# Substitutions in a nanobody against the immunity protein Imm1

The target is Imm1 from Oscillospiraceae, possibly a single domain of it: MRIKHFGGTEYANNISEFSEILQKRYGNDVNEFWITNDTQDNPCLVILVNKEMANITYFPDGESLGFQSVGCQTGQTNEYCIFYTNTPEEEIEISRDSIISVNKAFEAAKKFFYKREMPDNIEWAEN

The starting binder is a nanobody: DVQLQASGGGSVQAGGSLRLSCVASQNLSSNYGVGWYRQVPGSQRERVALIVLGKANYAGSVEGRFTISRDNAKNSIYLQMNNLKPEDSAVYYCRAVSITDYWGQGTQVTVSS

Structure prediction before any mutation:
Amino acid sequence: MRIKHFGGTEYANNISEFSEILQKRYGNDVNEFWITNDTQDNPCLVILVNKEMANITYFPDGESLGFQSVGCQTGQTNEYCIFYTNTPEEEIEISRDSIISVNKAFEAAKKFFYKREMPDNIEWAEN
Amino acid sequence: DVQLQASGGGSVQAGGSLRLSCVASQNLSSNYGVGWYRQVPGSQRERVALIVLGKANYAGSVEGRFTISRDNAKNSIYLQMNNLKPEDSAVYYCRAVSITDYWGQGTQVTVSS
């Protein structure tokens, strides 16, 4: 399993190594994980982490618009939380409606590690 | 591999406008994010505008003056630049965000006072 994140590109051969990589944080307790096969770019999971908050996106192939997590709906659709991309300092706004717990995102990542399929513990919305 | 071709740069006086275009060689320019970055010689490449998961993010120095858009049917990404300032002079690079990032070759924007 190939994992690209703020610390660089790493490879995990087992779930223990994979779980250790997912614990890595940079800047103000943030990271961005791109998770895929060692030799192929798809399917791919993208996990944004800011402390206890996460967003997870699934791409089945290189032409799909992808699927984004559905979080706890509050009826407030114009709210955003800050996450980071590219570097631990480059801020982006992520819809509050798509935010899930880090624990739920990492459970999904472990399911993907074993099955290489869309994780079934996540409610998905097509982008 | 996705190839990106940037165009629309040129010379313009301060207060003028330019529209940058970026055409992807395949059906998709990016599924996660698309953006424009710029670089002045001797400096690091900096974000100008980036759409991530449908939400546009702008550098503070261009907010209100620049607008990023995409046209998926044309595999194209645009940057509308209004009220240009000499400080906006740079090489502008389009980017398709993926696990293997794709970058355009750059297009020069020169704004004279």

The site spans strands bearing target W34, F59, Y80 and I92, and loops bearing target D41, G62, S64 and N86. Residues are numbered sequentially along each chain, without an antibody scheme. All structures and effects described here come from computation and have not been measured.

At the start, binder Y32 in CDR1, with V97 and I99 in CDR3, rests against target W34. In CDR2, binder V52 and N57 meet target I92, and binder K55 pairs with target E93. Framework Y37 and R47 engage target E90. Each mutant carries substitutions in the binder and is compared with the running best, initially this design.

## Mutant 1: G54R and K55R

With these two CDR2 substitutions, the modelled interaction gets much weaker. The nanobody docks differently: R55 lies against target W34 and F59, giving up the lysine's salt bridge to target E93. R54 pairs with target E32, but that evidently does not compensate.

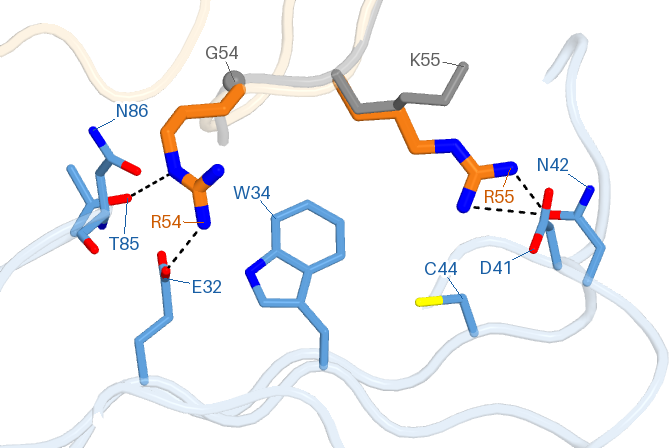
K55R and G54R near target E32, W34 and N86, with the old binder laid onto the new pose (old side chains gray, new ones orange, target residues blue). Here and below, any dashes link polar atoms that lie close in one sampled model; the text follows the consensus of the predictions, so the two can differ.

## Mutant 2: Y32I and T100R

This mutant, altered in CDR1 and CDR3, is expected to be a much weaker binder. It has no reliable placement, so the cause is unclear. Y32 lay against target W34, V46 and F59, whereas T100 only grazed target D41.

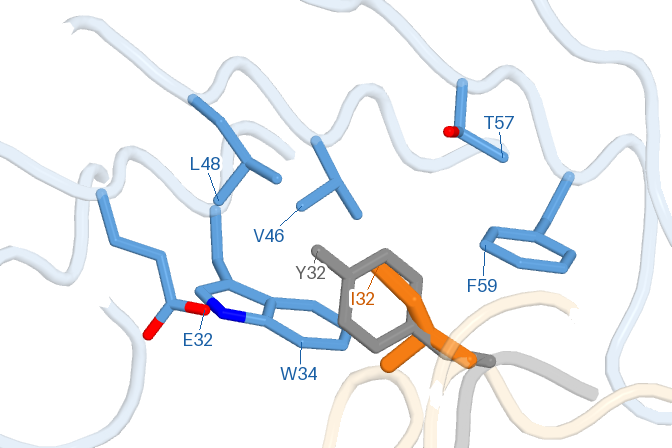
Y32I laid onto the earlier design's pose, near target W34, V46 and F59.

## Mutant 3: G54R and V97Y

The modelled interaction gets stronger, and this mutant becomes the running best. Y97 keeps the valine's contact with target W34, reaches target N86 and hydrogen-bonds to target T85. Binder S98 also meets W34. Tyrosine's ring and hydroxyl plausibly suit this aromatic patch with its polar rim. Position 54 has no steady contact before or after, though neither substitution is tested alone.

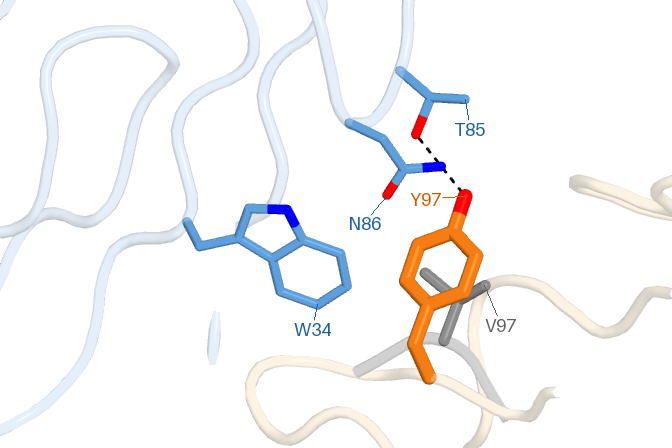
V97Y beside target W34, T85 and N86.

## Mutant 4: K55R, Y97R and I99L

A much weaker binder is expected from this combination. In a different pose, R55 leaves target E93 for W34 and F59, while R97 moves to target N127. L99 loses the isoleucine's contacts with target W34, T36 and D41 and its backbone hydrogen bond to target K4. Changing two CDR3 contacts may have unseated the loop.

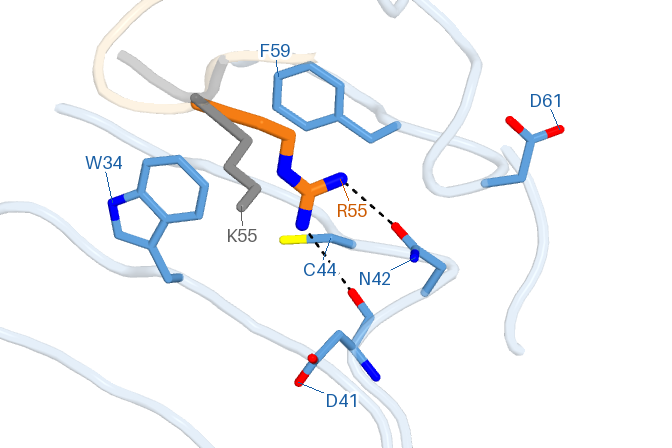
K55R near target W34, N42 and F59, with the old binder laid onto the new pose.

## Mutant 5: S30R and S98R

Arginine at both positions makes the modelled interaction much weaker, and the pose is uncertain. S30 in CDR1 hydrogen-bonded to the backbone of target G62 and S64, while S98 touched target W34. A long side chain may fit poorly so close to the target's backbone.

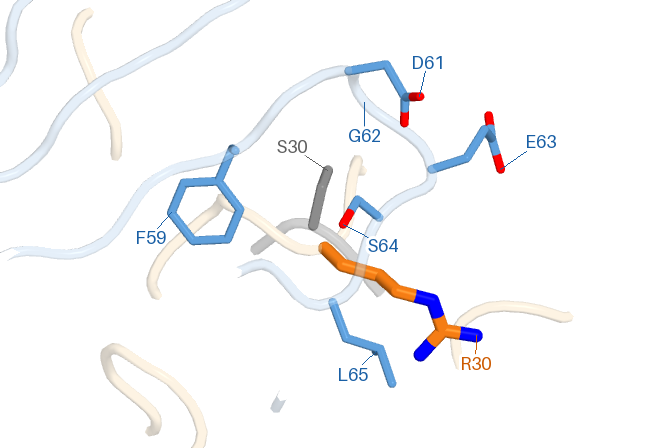
S30R beside the target loop from D61 to L65.

## Mutant 6: Y32L, S98R and T100N

The modelled interaction is essentially unchanged, and the running best stays. L32 retains target W34 but loses V46 and F59, the latter now met by binder S30. R98 still touches W34, while N100 loses the threonine's hydrogen bond to target D41. Since S98R is tolerated here, S30R is the likelier problem in mutant 5.

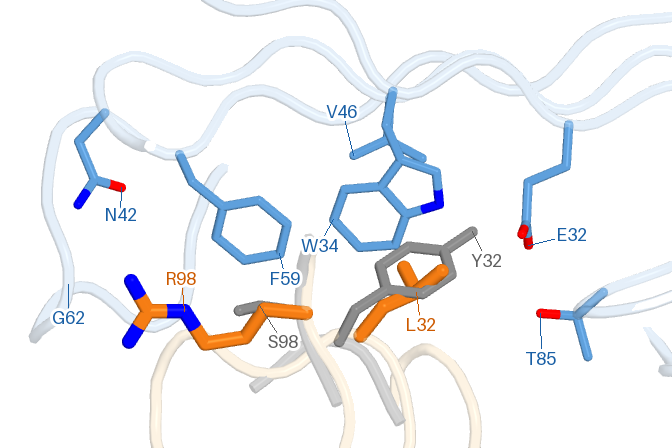
Y32L and S98R near target W34, V46 and F59.

## Mutant 7: S29G, S30L and L53I

The result is expected to be a much weaker binder. The pose shifts, and G29 loses the serine's contact with target L65. L30 stays at that loop, but binder Y32 leaves target W34, V46 and F59. I53 only brushes target Q68, where leucine rested. Displacement of CDR1 may explain the loss.

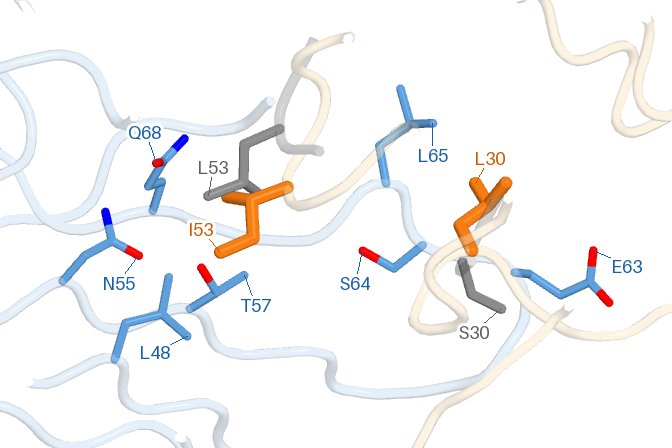
S30L and L53I near target T57, S64, L65 and Q68.

## Mutant 8: N57K and Y97S

Here the modelled interaction gets much weaker. The nanobody reorients, taking K57 to target G62, away from the asparagine's contact with target I92 and hydrogen bond to the E93 backbone. S97 loses target W34, T85 and N86. Either loss could destabilize the original pose.

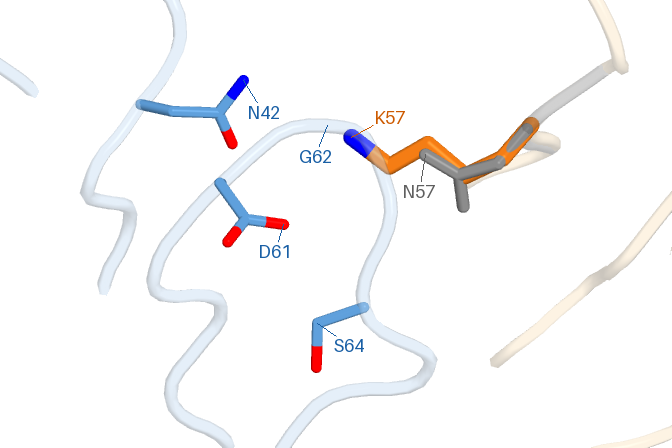
N57K near target D61, G62 and S64, with the old binder laid onto the new pose.

## Mutant 9: L53P and Y97F

This pair is expected to give a much weaker binder. F97 keeps target W34 but loses N86 and, lacking a hydroxyl, the hydrogen bond to T85. P53 scarcely reaches target Q68, and proline may distort CDR2. A new hydrogen bond from binder R54 to target N127 does not make up the difference.

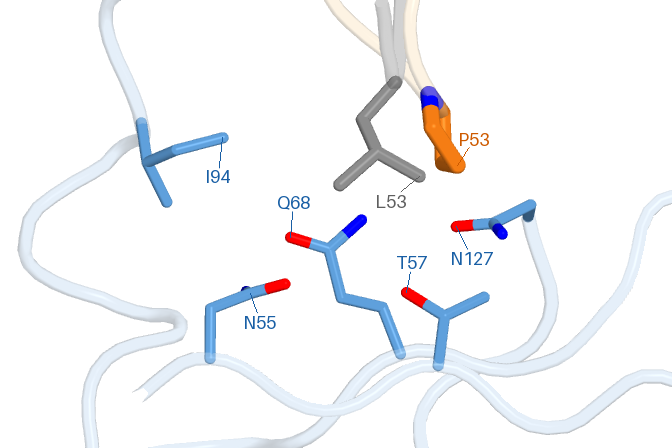
L53P near target T57, Q68 and N127.

## Mutant 10: K55W, Y97R and I99L

The modelled interaction becomes much weaker. Tryptophan cannot form a salt bridge with target E93, and in a new pose W55 meets target F59 and G62. R97 moves to target E126 and N127, and L99 also leaves target W34.

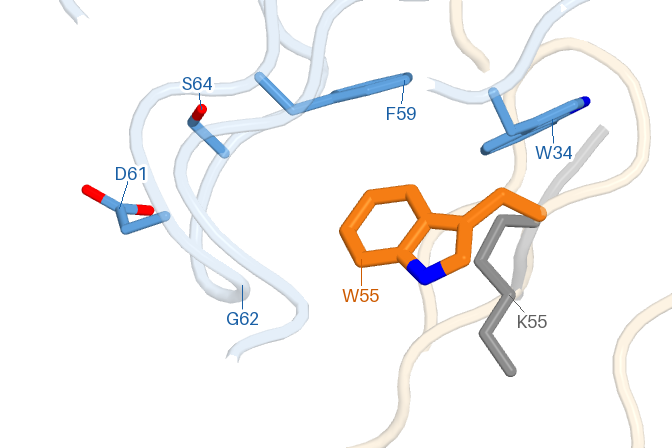
K55W near target F59 and G62, with the old binder laid onto the new pose.

## Mutant 11: A56I, Y97R and I99L

These substitutions are expected to produce a much weaker binder. In another altered pose, I56 skims target G62, where alanine had no steady partner. R97 and L99 abandon target W34, with L99 reaching target E79. Y97R and I99L recur in mutants 4, 10 and 11, implicating the pair without separating its members.

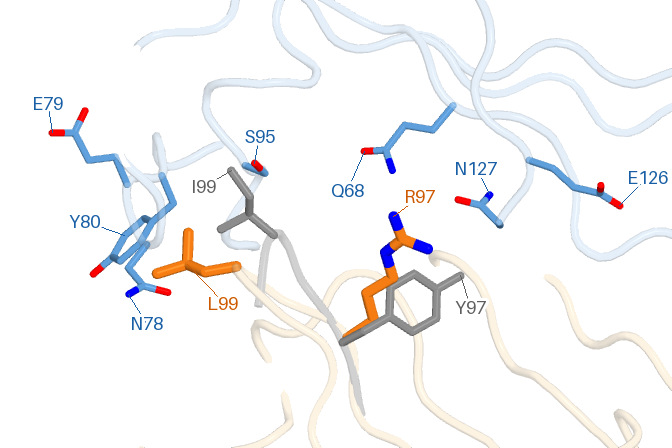
I99L and Y97R near target E79, E126 and N127, with the old binder laid onto the new pose.

## Mutant 12: S30D and Y97H

The modelled interaction gets much weaker, with no dependable pose. Aspartate might be repelled by target D61 and E63, and histidine may be too short to span target W34, T85 and N86 as tyrosine does.

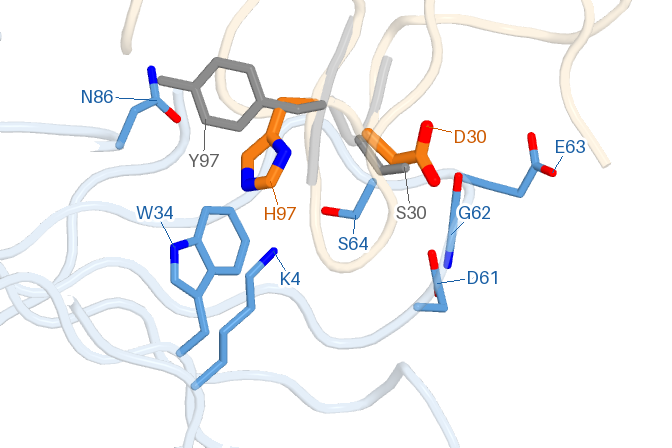
Y97H and S30D laid onto the earlier design's pose, near target W34, N86, D61 and E63.

## Mutant 13: V52N and Y97G

A much weaker binder is expected, and its placement is unresolved. Asparagine replaces a nonpolar partner of target I92, while glycine removes the ring that met target W34. Both changes plausibly cost hydrophobic contact.

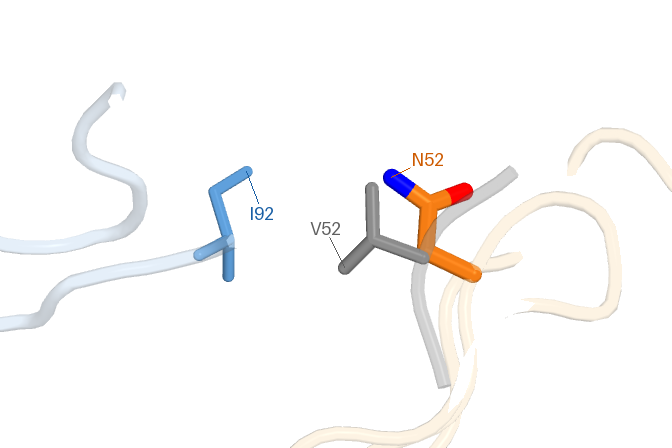
V52N laid onto the earlier design's pose, beside target I92.

## Mutant 14: V52T, N57R and Y97W

Together these make the modelled interaction much weaker. No pose is trustworthy, so the reasons are conjectural. Both binder residues that touched target I92 change, and tryptophan lacks the hydroxyl that tyrosine offered target T85.

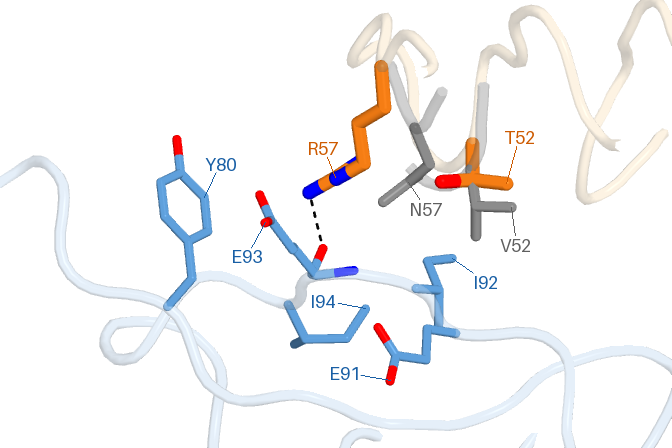
N57R and V52T near target Y80, I92 and E93.

## Mutant 15: S30K, S98R and I99Y

This mutant is expected to be a much weaker binder, and it has no settled pose. Given mutant 6, suspicion falls on K30, which may crowd the target G62 loop, or Y99, which may not fit against target W34 and T36.

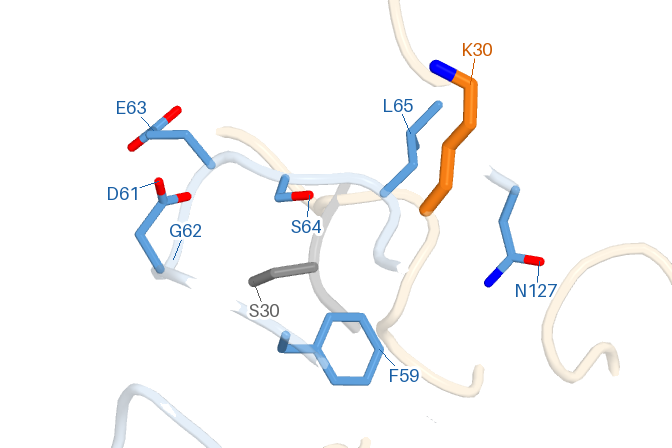
S30K laid onto the earlier design's pose, near target G62, E63 and S64.

## Mutant 16: Y32L, G33L and K55R

The modelled interaction gets stronger, making this the running best. L32 keeps only target W34, and L33 lightly touches target T85 and I92, where glycine had no steady contact. R55 preserves the contact with target Y80 and the salt bridge to E93, and adds S95. Arginine therefore appears acceptable here when the pose holds, unlike in mutants 1 and 4.

Binder S29 and S30 gain contacts with target S64, F59 and D61, while binder R47 loses its salt bridge to target E90 and binder N57 leaves target I92. No single substitution can be credited.

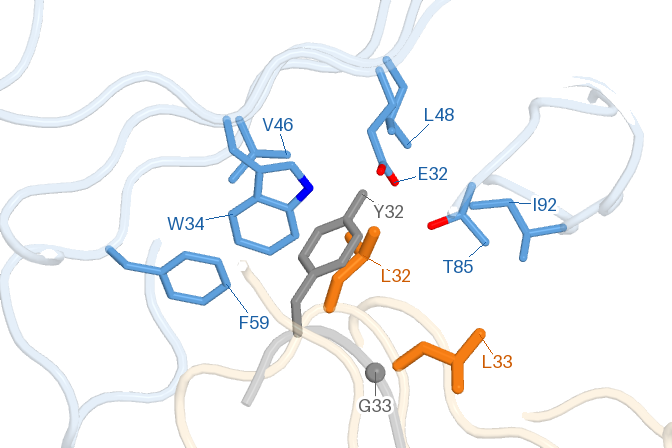
Y32L and G33L near target W34, F59, T85 and I92.

## What the target wants from a binder

The best design is mutant 16, which carries Y32L, G33L, G54R, K55R and V97Y: DVQLQASGGGSVQAGGSLRLSCVASQNLSSNLLVGWYRQVPGSQRERVALIVLRRANYAGSVEGRFTISRDNAKNSIYLQMNNLKPEDSAVYYCRAYSITDYWGQGTQVTVSS

It has a confidently modelled interface and is expected to be a much stronger binder than the start.

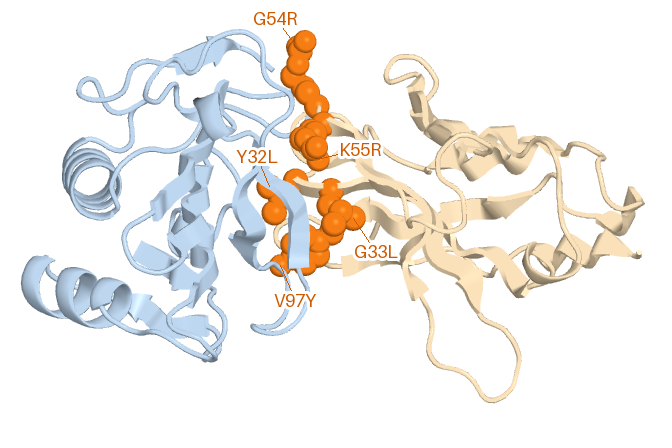
The final complex, with the target pale blue, the binder pale orange and side chains that differ from the start as orange spheres.

The predictions favor surrounding target W34 with binder L32, Y97, S98 and I99. Tyrosine at 97 supplies both a ring and a polar tip, which in the final model reach target E32 and N86. Isoleucine at 99 holds a backbone hydrogen bond to target K4.

They also favor a small serine at binder position 30 against the backbone of target D61 to S64. In CDR2, they favor nonpolar V52 against target I92, L53 against target T57 and Q68, and a positive side chain at 55 beside a compact N57 at target E93. Binder Y37 and R95 supply a hydrogen bond and a salt bridge to target E90.

The substitutions to avoid, on these predictions, are bulky or charged residues at 30, polar ones at 52, long basic ones at 57, and replacements of L53, Y97 or I99. Each appears only alongside other changes, so these are patterns rather than isolated effects.